Recognition of a DUF4160 protein by a minibinder

The target was a DUF4160 domain-containing protein from the FCB group of bacteria, possibly a single domain of the full protein.

Target sequence: MPTIDRFDGIKVNIYNGDHRPPHIHVLYNEFEALLTIESIEVYAGELPTKQLKKAMDWLAGNSDWALEVFYELNENLR

Starting binder, 90 residues: SEEELKKEVRELVKKGGEEAKREIIKKVLKYILNDPEFRKALKNGDVERAVIIASKLFYEFMEKAGMKDVALEIAMTQDFKEEVKKLAAQ

Backbone model:
Amino acid sequence: MPTIDRFDGIKVNIYNGDHRPPHIHVLYNEFEALLTIESIEVYAGELPTKQLKKAMDWLAGNSDWALEVFYELNENLR
Amino acid sequence: SEEELKKEVRELVKKGGEEAKREIIKKVLKYILNDPEFRKALKNGDVERAVIIASKLFYEFMEKAGMKDVALEIAMTQDFKEEVKKLAAQ
Repeated sequence: MPTIDRFDGIKVNIYNGDHRPPHIHVLYNEFEALLTIESIEVYAGELPTKQLKKAMDWLAGNSDWALEVFYELNENLR
Repeated sequence: SEEELKKEVRELVKKGGEEAKREIIKKVLKYILNDPEFRKALKNGDVERAVIIASKLFYEFMEKAGMKDVALEIAMTQDFKEEVKKLAAQ
């Protein structure tokens, strides 16, 4: 299952066969944004301001785990 | 105690093999049952959420035990998911 957390209607996904840089997919309703794990920046897509802040706060507290999951699912990119 | 569990898990990691991995899963998930969010997901029958919470807590436990490098290898297995499913069915 690519979903690594859920909170407040937000889903955080990491997929196998993805690409650099290490990133998460954040989904909320019809919105999707890709956030870089290491620098915590919007890499692609968009979220409403409130959900973007929550996603960035989540990533600040979970980046080590998210990075390890990213590389476990994308070992060729280590 | 948590420290005794860490020692048991370190010895099982050192021993290696599929049987040791299954025992690690069982022992650590039993300890994780202390977590209220994990218990809530199990009570609600939300197996997907329970696996998410358990995986994160398992990773954190293994990191504190100095075994970060093998944590996800064990947690991202069908055996791990099956053990969580068994707990949810109880």

The site joined the target's N-terminal segment, including the strand residues Ile4, Asp5 and Arg6, to a helical surface running from Trp58 to Glu75. The binder faced it with its fourth and fifth helices and nearby loops. Each step made one edit to the binder and was compared with the current lead, initially the starting design. All structures and changes in binding were computed, and none was confirmed by measurement.

Step 1. The variant with glutamate in place of Lys68 was predicted to bind more weakly than the current lead. On the fifth helix, the lysine had formed a salt bridge with target Asp64 and rested against target Glu68. The variant could not be placed reliably, but an acid facing two acids plausibly turned attraction into repulsion.

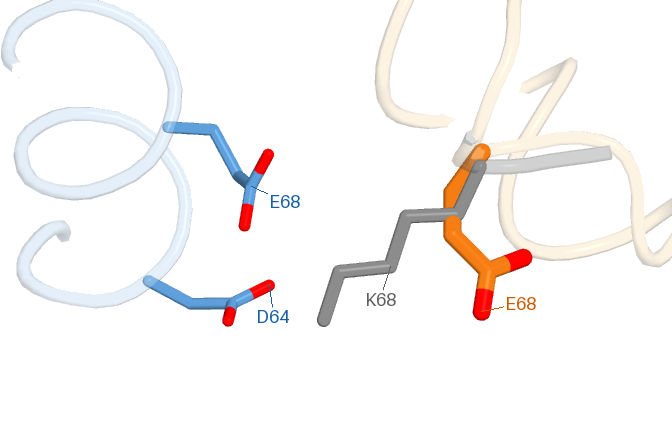
Glutamate (orange) in place of binder Lys68 (gray), laid onto the earlier pose, with target Asp64 and Glu68 in blue. Each close-up shows one of several predicted models, with close polar atoms joined by dashes; the text goes by what most predictions agree on, which may be fewer bonds.

Step 2. With phenylalanine in place of Tyr59, modelled binding appeared diminished. This fourth-helix tyrosine had lain against target Trp65 and Glu68 and made a hydrogen bond to target Asp64. Phenylalanine kept the ring but lacked the hydroxyl, which suggested that the polar tip mattered, although the variant's pose was uncertain.

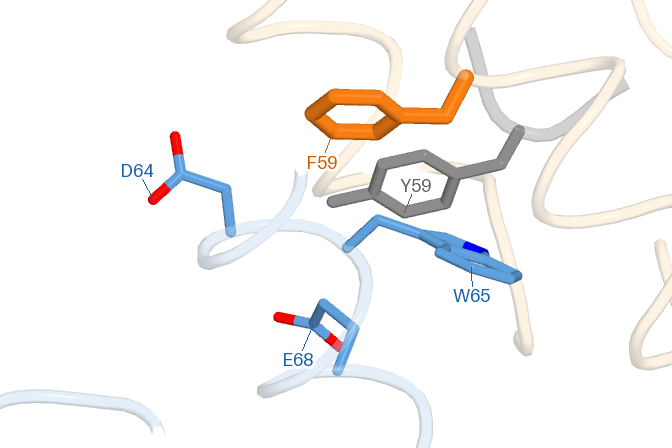
Phenylalanine in place of binder Tyr59, with target Asp64, Trp65 and Glu68.

Step 3. If serine stood in place of Ile52, binding was expected to be poorer. The isoleucine had reached from the fourth helix to cover Ile4 and Asp5 of the target's strand. No dependable pose emerged; a small polar side chain presumably could not supply the same nonpolar cover.

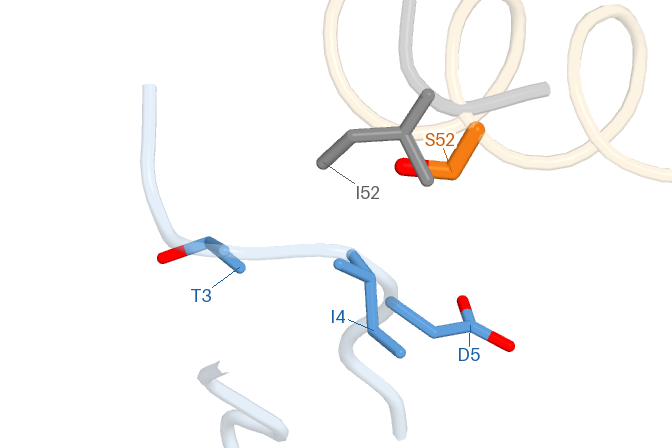
Serine in place of binder Ile52, with target Thr3, Ile4 and Asp5.

Step 4. The variant with arginine in place of Tyr59 showed weaker predicted binding than the current lead. A positive charge might have suited target Asp64 and Glu68, but the model settled on no clear arrangement. Charge apparently did not compensate for losing the tyrosine's fit against target Trp65 and its neighbours.

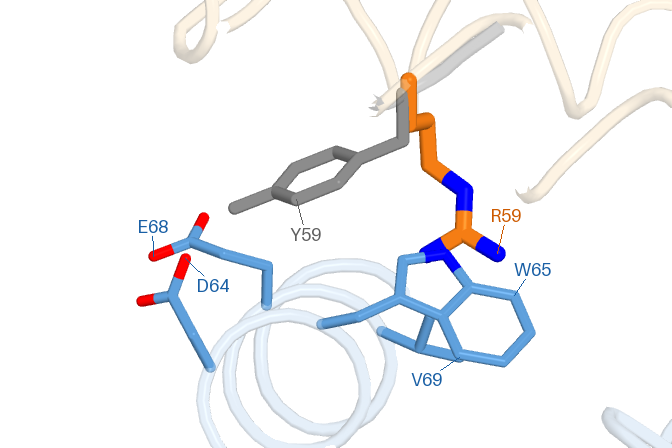
Arginine in place of binder Tyr59, laid onto the earlier pose, with target Asp64, Trp65, Glu68 and Val69.

Step 5. With tyrosine in place of Met76, computed binding appeared reduced. The methionine, in a binder loop, had nestled against target Glu72 and Leu73. A broad, rigid ring may have fitted less well than a flexible chain, though the variant's contacts could not be established. The starting design remained the current lead.

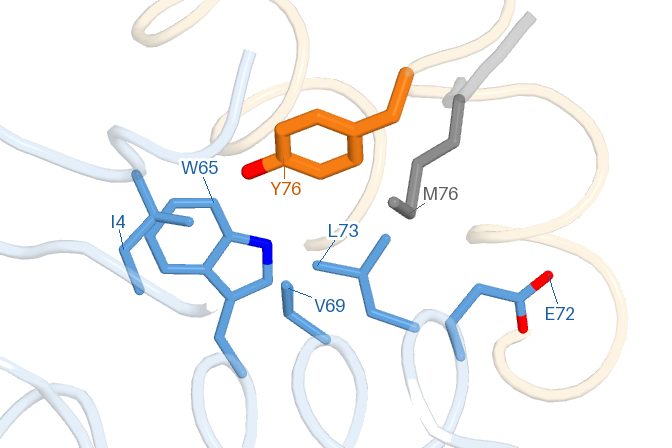
Tyrosine in place of binder Met76, laid onto the earlier pose, with target Ile4, Trp65, Val69, Glu72 and Leu73.

Step 6. If lysine stood in place of Glu73, binding was expected to be better. The glutamate, on the fifth helix, had only grazed target Glu72, whereas the lysine formed salt bridges with target Glu72 and Glu75. Reversing the charge seemed to make a marginal position complementary to this acidic patch. The edit was carried forward.

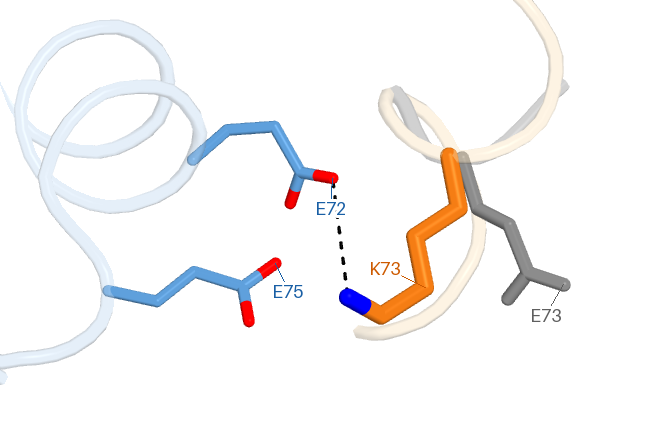
Lysine in place of binder Glu73, with target Glu72 and Glu75.

Step 7. The variant with isoleucine in place of Lys73 was predicted to bind far more weakly than the current lead. Its placement was unresolved, but an uncharged, branched side chain could not sustain the salt bridges to target Glu72 and Glu75, and that was the likely cost.

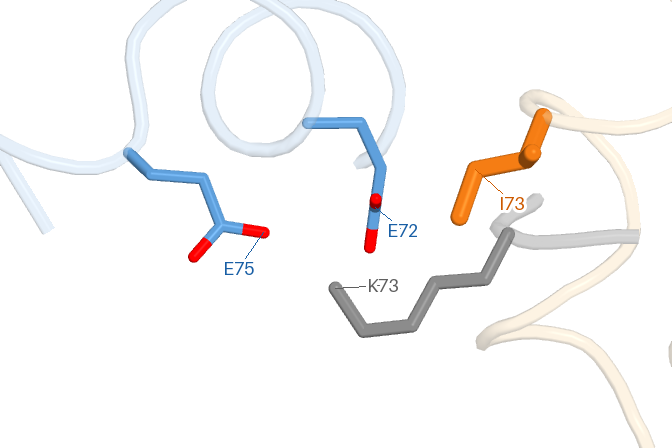
Isoleucine in place of binder Lys73, with target Glu72 and Glu75.

Step 8. With glutamine in place of Tyr59, modelled binding appeared greatly diminished. In the current lead the tyrosine lay against target Trp65 and Glu68 without its earlier hydrogen bond. Glutamine offered polarity but no ring, and gave no trustworthy pose. Together with the phenylalanine and arginine variants, this suggested that the position favored ring and hydroxyl in combination.

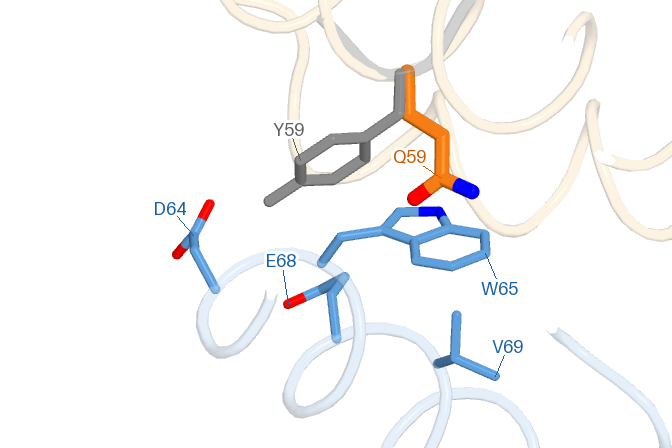
Glutamine in place of binder Tyr59, laid onto the earlier pose, with target Asp64, Trp65, Glu68 and Val69.

Step 9. If glutamine stood in place of Glu48, binding was expected to be poorer. In the current lead, this fourth-helix glutamate formed a salt bridge with target Arg6. Glutamine made a hydrogen bond to the same arginine and touched target Met1, but these neutral contacts were apparently worth less than the ion pair.

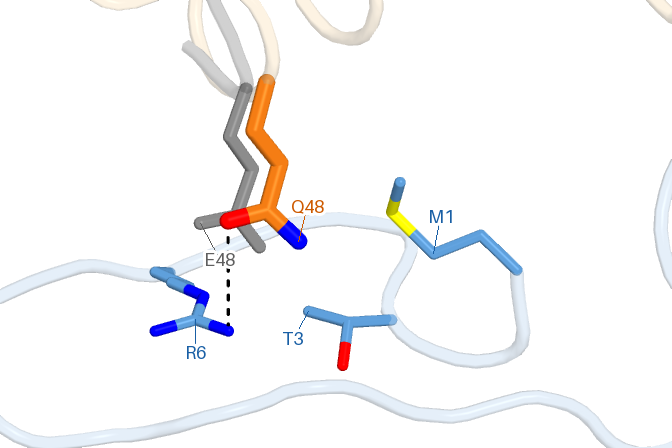
Glutamine in place of binder Glu48, with target Met1, Thr3 and Arg6.

Step 10. The variant with lysine in place of Leu72 showed weaker predicted binding than the current lead. The fifth-helix leucine had sat against target Glu68, Val69 and Glu72; the lysine instead formed a salt bridge with target Asp64, and the binder shifted. Binder Ile52 moved from target Ile4 to Val69, binder Ser55 gained a hydrogen bond to target Trp65, and binder Tyr59 met target Asp64. Meanwhile, binder Glu48 and Arg49 lost their salt bridges to the target's strand. The losses presumably outweighed the gains.

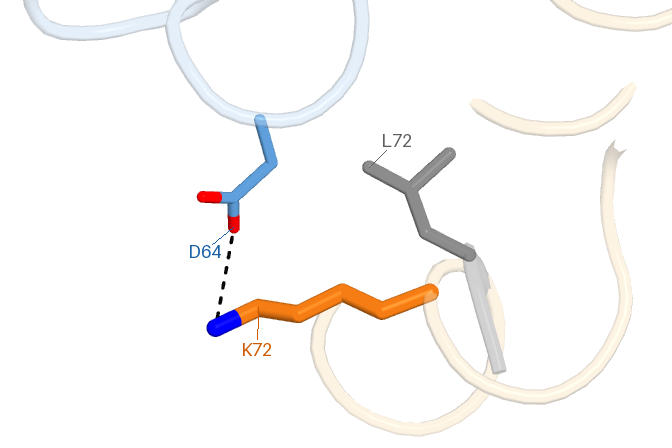
Lysine in place of binder Leu72, with the old binder laid onto the new pose and target Asp64 drawn.

Step 11. With threonine in place of Lys56, computed binding appeared sharply reduced. From the fourth helix, the lysine had linked both parts of the target's site, forming a salt bridge with Asp5, hydrogen bonding to Asn62 and lying along Trp65. The variant had no well-defined pose, and threonine probably lacked both the reach and the charge for this role.

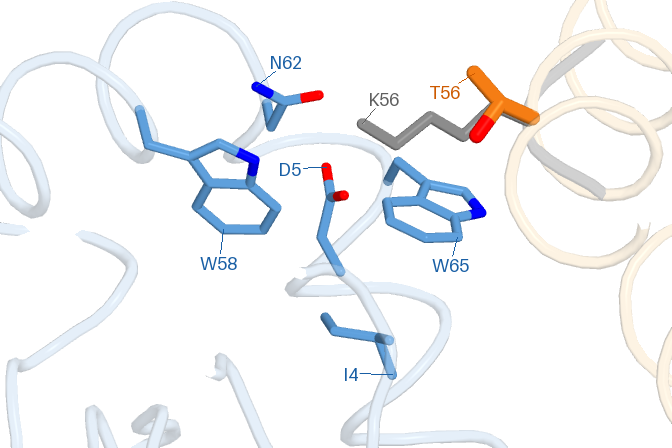
Threonine in place of binder Lys56, laid onto the earlier pose, with target Ile4, Asp5, Trp58, Asn62 and Trp65.

Step 12. If lysine stood in place of Arg49, binding was expected to be better. Both side chains, on the fourth helix, formed a salt bridge with target Asp5, but lysine added a hydrogen bond to the backbone of target Arg6. Arginine had made that bond in the starting design, though not in the current lead, so the advantage may have been a matter of fit. The edit was carried forward.

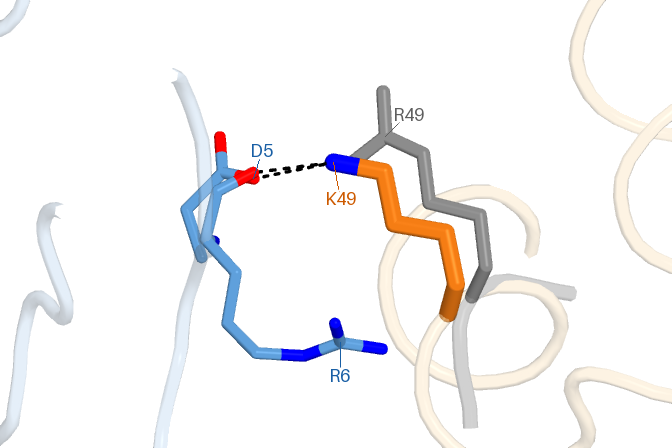
Lysine in place of binder Arg49, with target Asp5 and Arg6.

Step 13. The variant with glutamine in place of Asp46 was predicted to bind much more weakly than the current lead. The aspartate, in a binder loop, had formed a salt bridge with target Arg6, while glutamine found no lasting partner on the target. Binder Lys49 also lost its bonds to target Asp5 and the Arg6 backbone, which suggested that the aspartate helped hold a small network together.

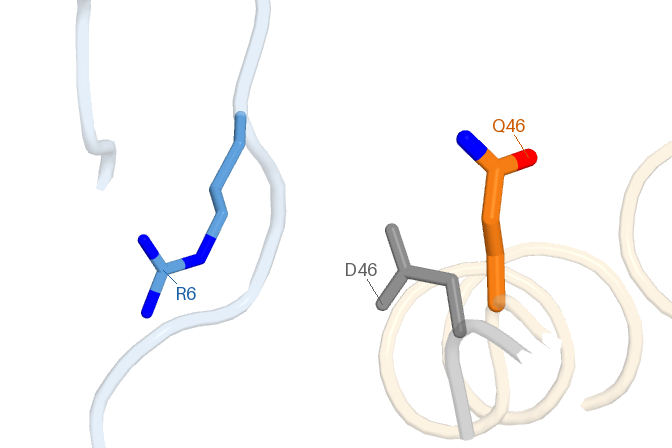
Glutamine in place of binder Asp46, with target Arg6.

Step 14. With tyrosine in place of Lys73, modelled binding appeared greatly weakened. The bound arrangement was uncertain. Tyrosine could donate a hydrogen bond but, like isoleucine, carried no charge, reinforcing the inference that target Glu72 and Glu75 favored a positive partner.

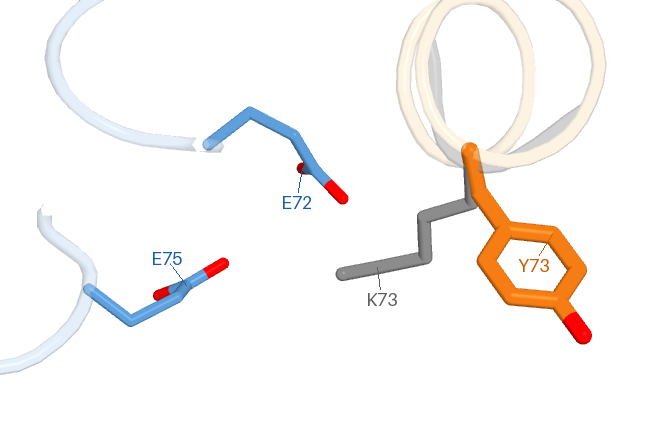
Tyrosine in place of binder Lys73, with target Glu72 and Glu75.

Step 15. If lysine stood in place of Glu63, binding was expected to improve. The fourth-helix glutamate had held a negative charge close to target Asp64. Lysine formed a salt bridge with that aspartate, and binder Tyr59 also came to rest against it. Exchanging repulsion for attraction was the probable benefit, and the edit was carried forward.

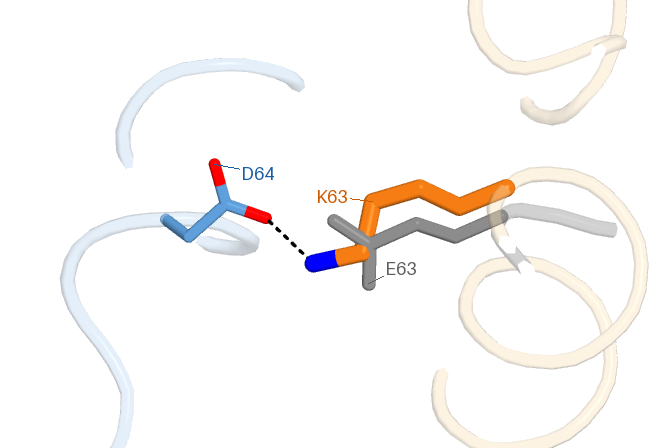
Lysine in place of binder Glu63, with target Asp64.

Step 16. The variant with methionine in place of Leu72 showed predicted binding on par with the current lead. Methionine kept the contacts with target Glu68 and Glu72 and exchanged target Val69 for Trp65. Binder Ser55 gained a hydrogen bond to target Trp65, and binder Lys73 settled against target Glu72, without evident net benefit. The position seemed to tolerate another nonpolar chain of similar size, and leucine was retained.

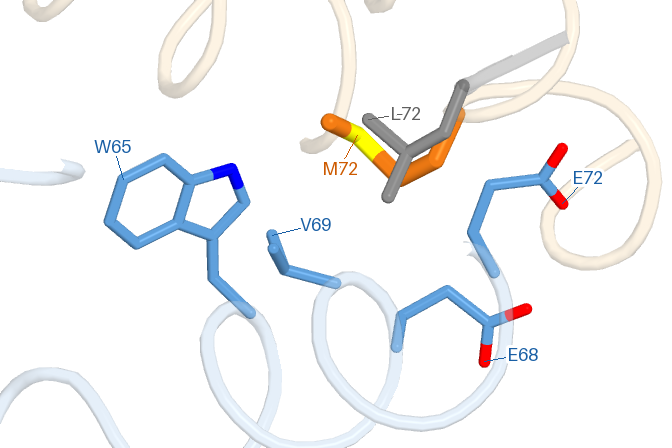
Methionine in place of binder Leu72, with target Trp65, Glu68, Val69 and Glu72.

The best design of the series was that of step 15, with lysine in place of each of Arg49, Glu63 and Glu73. It was predicted to bind far better than the starting design, and its interface was modelled with confidence.

Final binder: SEEELKKEVRELVKKGGEEAKREIIKKVLKYILNDPEFRKALKNGDVEKAVIIASKLFYEFMKKAGMKDVALKIAMTQDFKEEVKKLAAQ

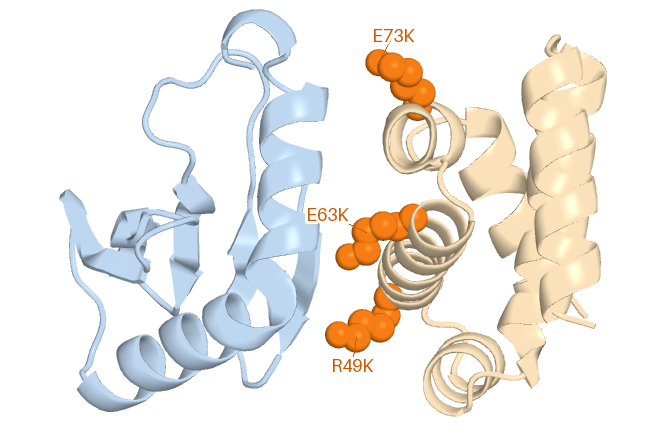
The whole final complex, with the target in pale blue, the binder in pale orange and the side chains that differ from the start as orange spheres.

The predictions favored a binder that matched the target's charges locally. The acidic helical surface was best met by binder Lys63 opposite target Asp64 and binder Lys73 opposite target Glu72 and Glu75. The strand called for both signs: binder Lys49 for target Asp5, and binder Asp46 and Glu48 for target Arg6. Between the two regions, the long, positive side chain of binder Lys56 joined strand to helix.

They also favored close packing among these ion pairs. On the binder, this meant the branched, nonpolar Ile52 over the strand, Tyr59 with its ring against target Trp65 and its hydroxyl toward target Asp64, leucine or methionine at position 72, and the flexible Met76 beside target Leu73.

They disfavored neutralizing the binder's salt-bridge partners, putting small polar residues at its positions 52 and 56, and introducing lysine at 72 or tyrosine at 76. Positive charge was no substitute for packing at 59 or 72, even beside target acids. Acids facing target Asp64 fared worse than lysine at binder positions 63 and 68, although Lys68 was not among the final contacts. Binder Glu60 still lay near that aspartate, and its replacement went untested.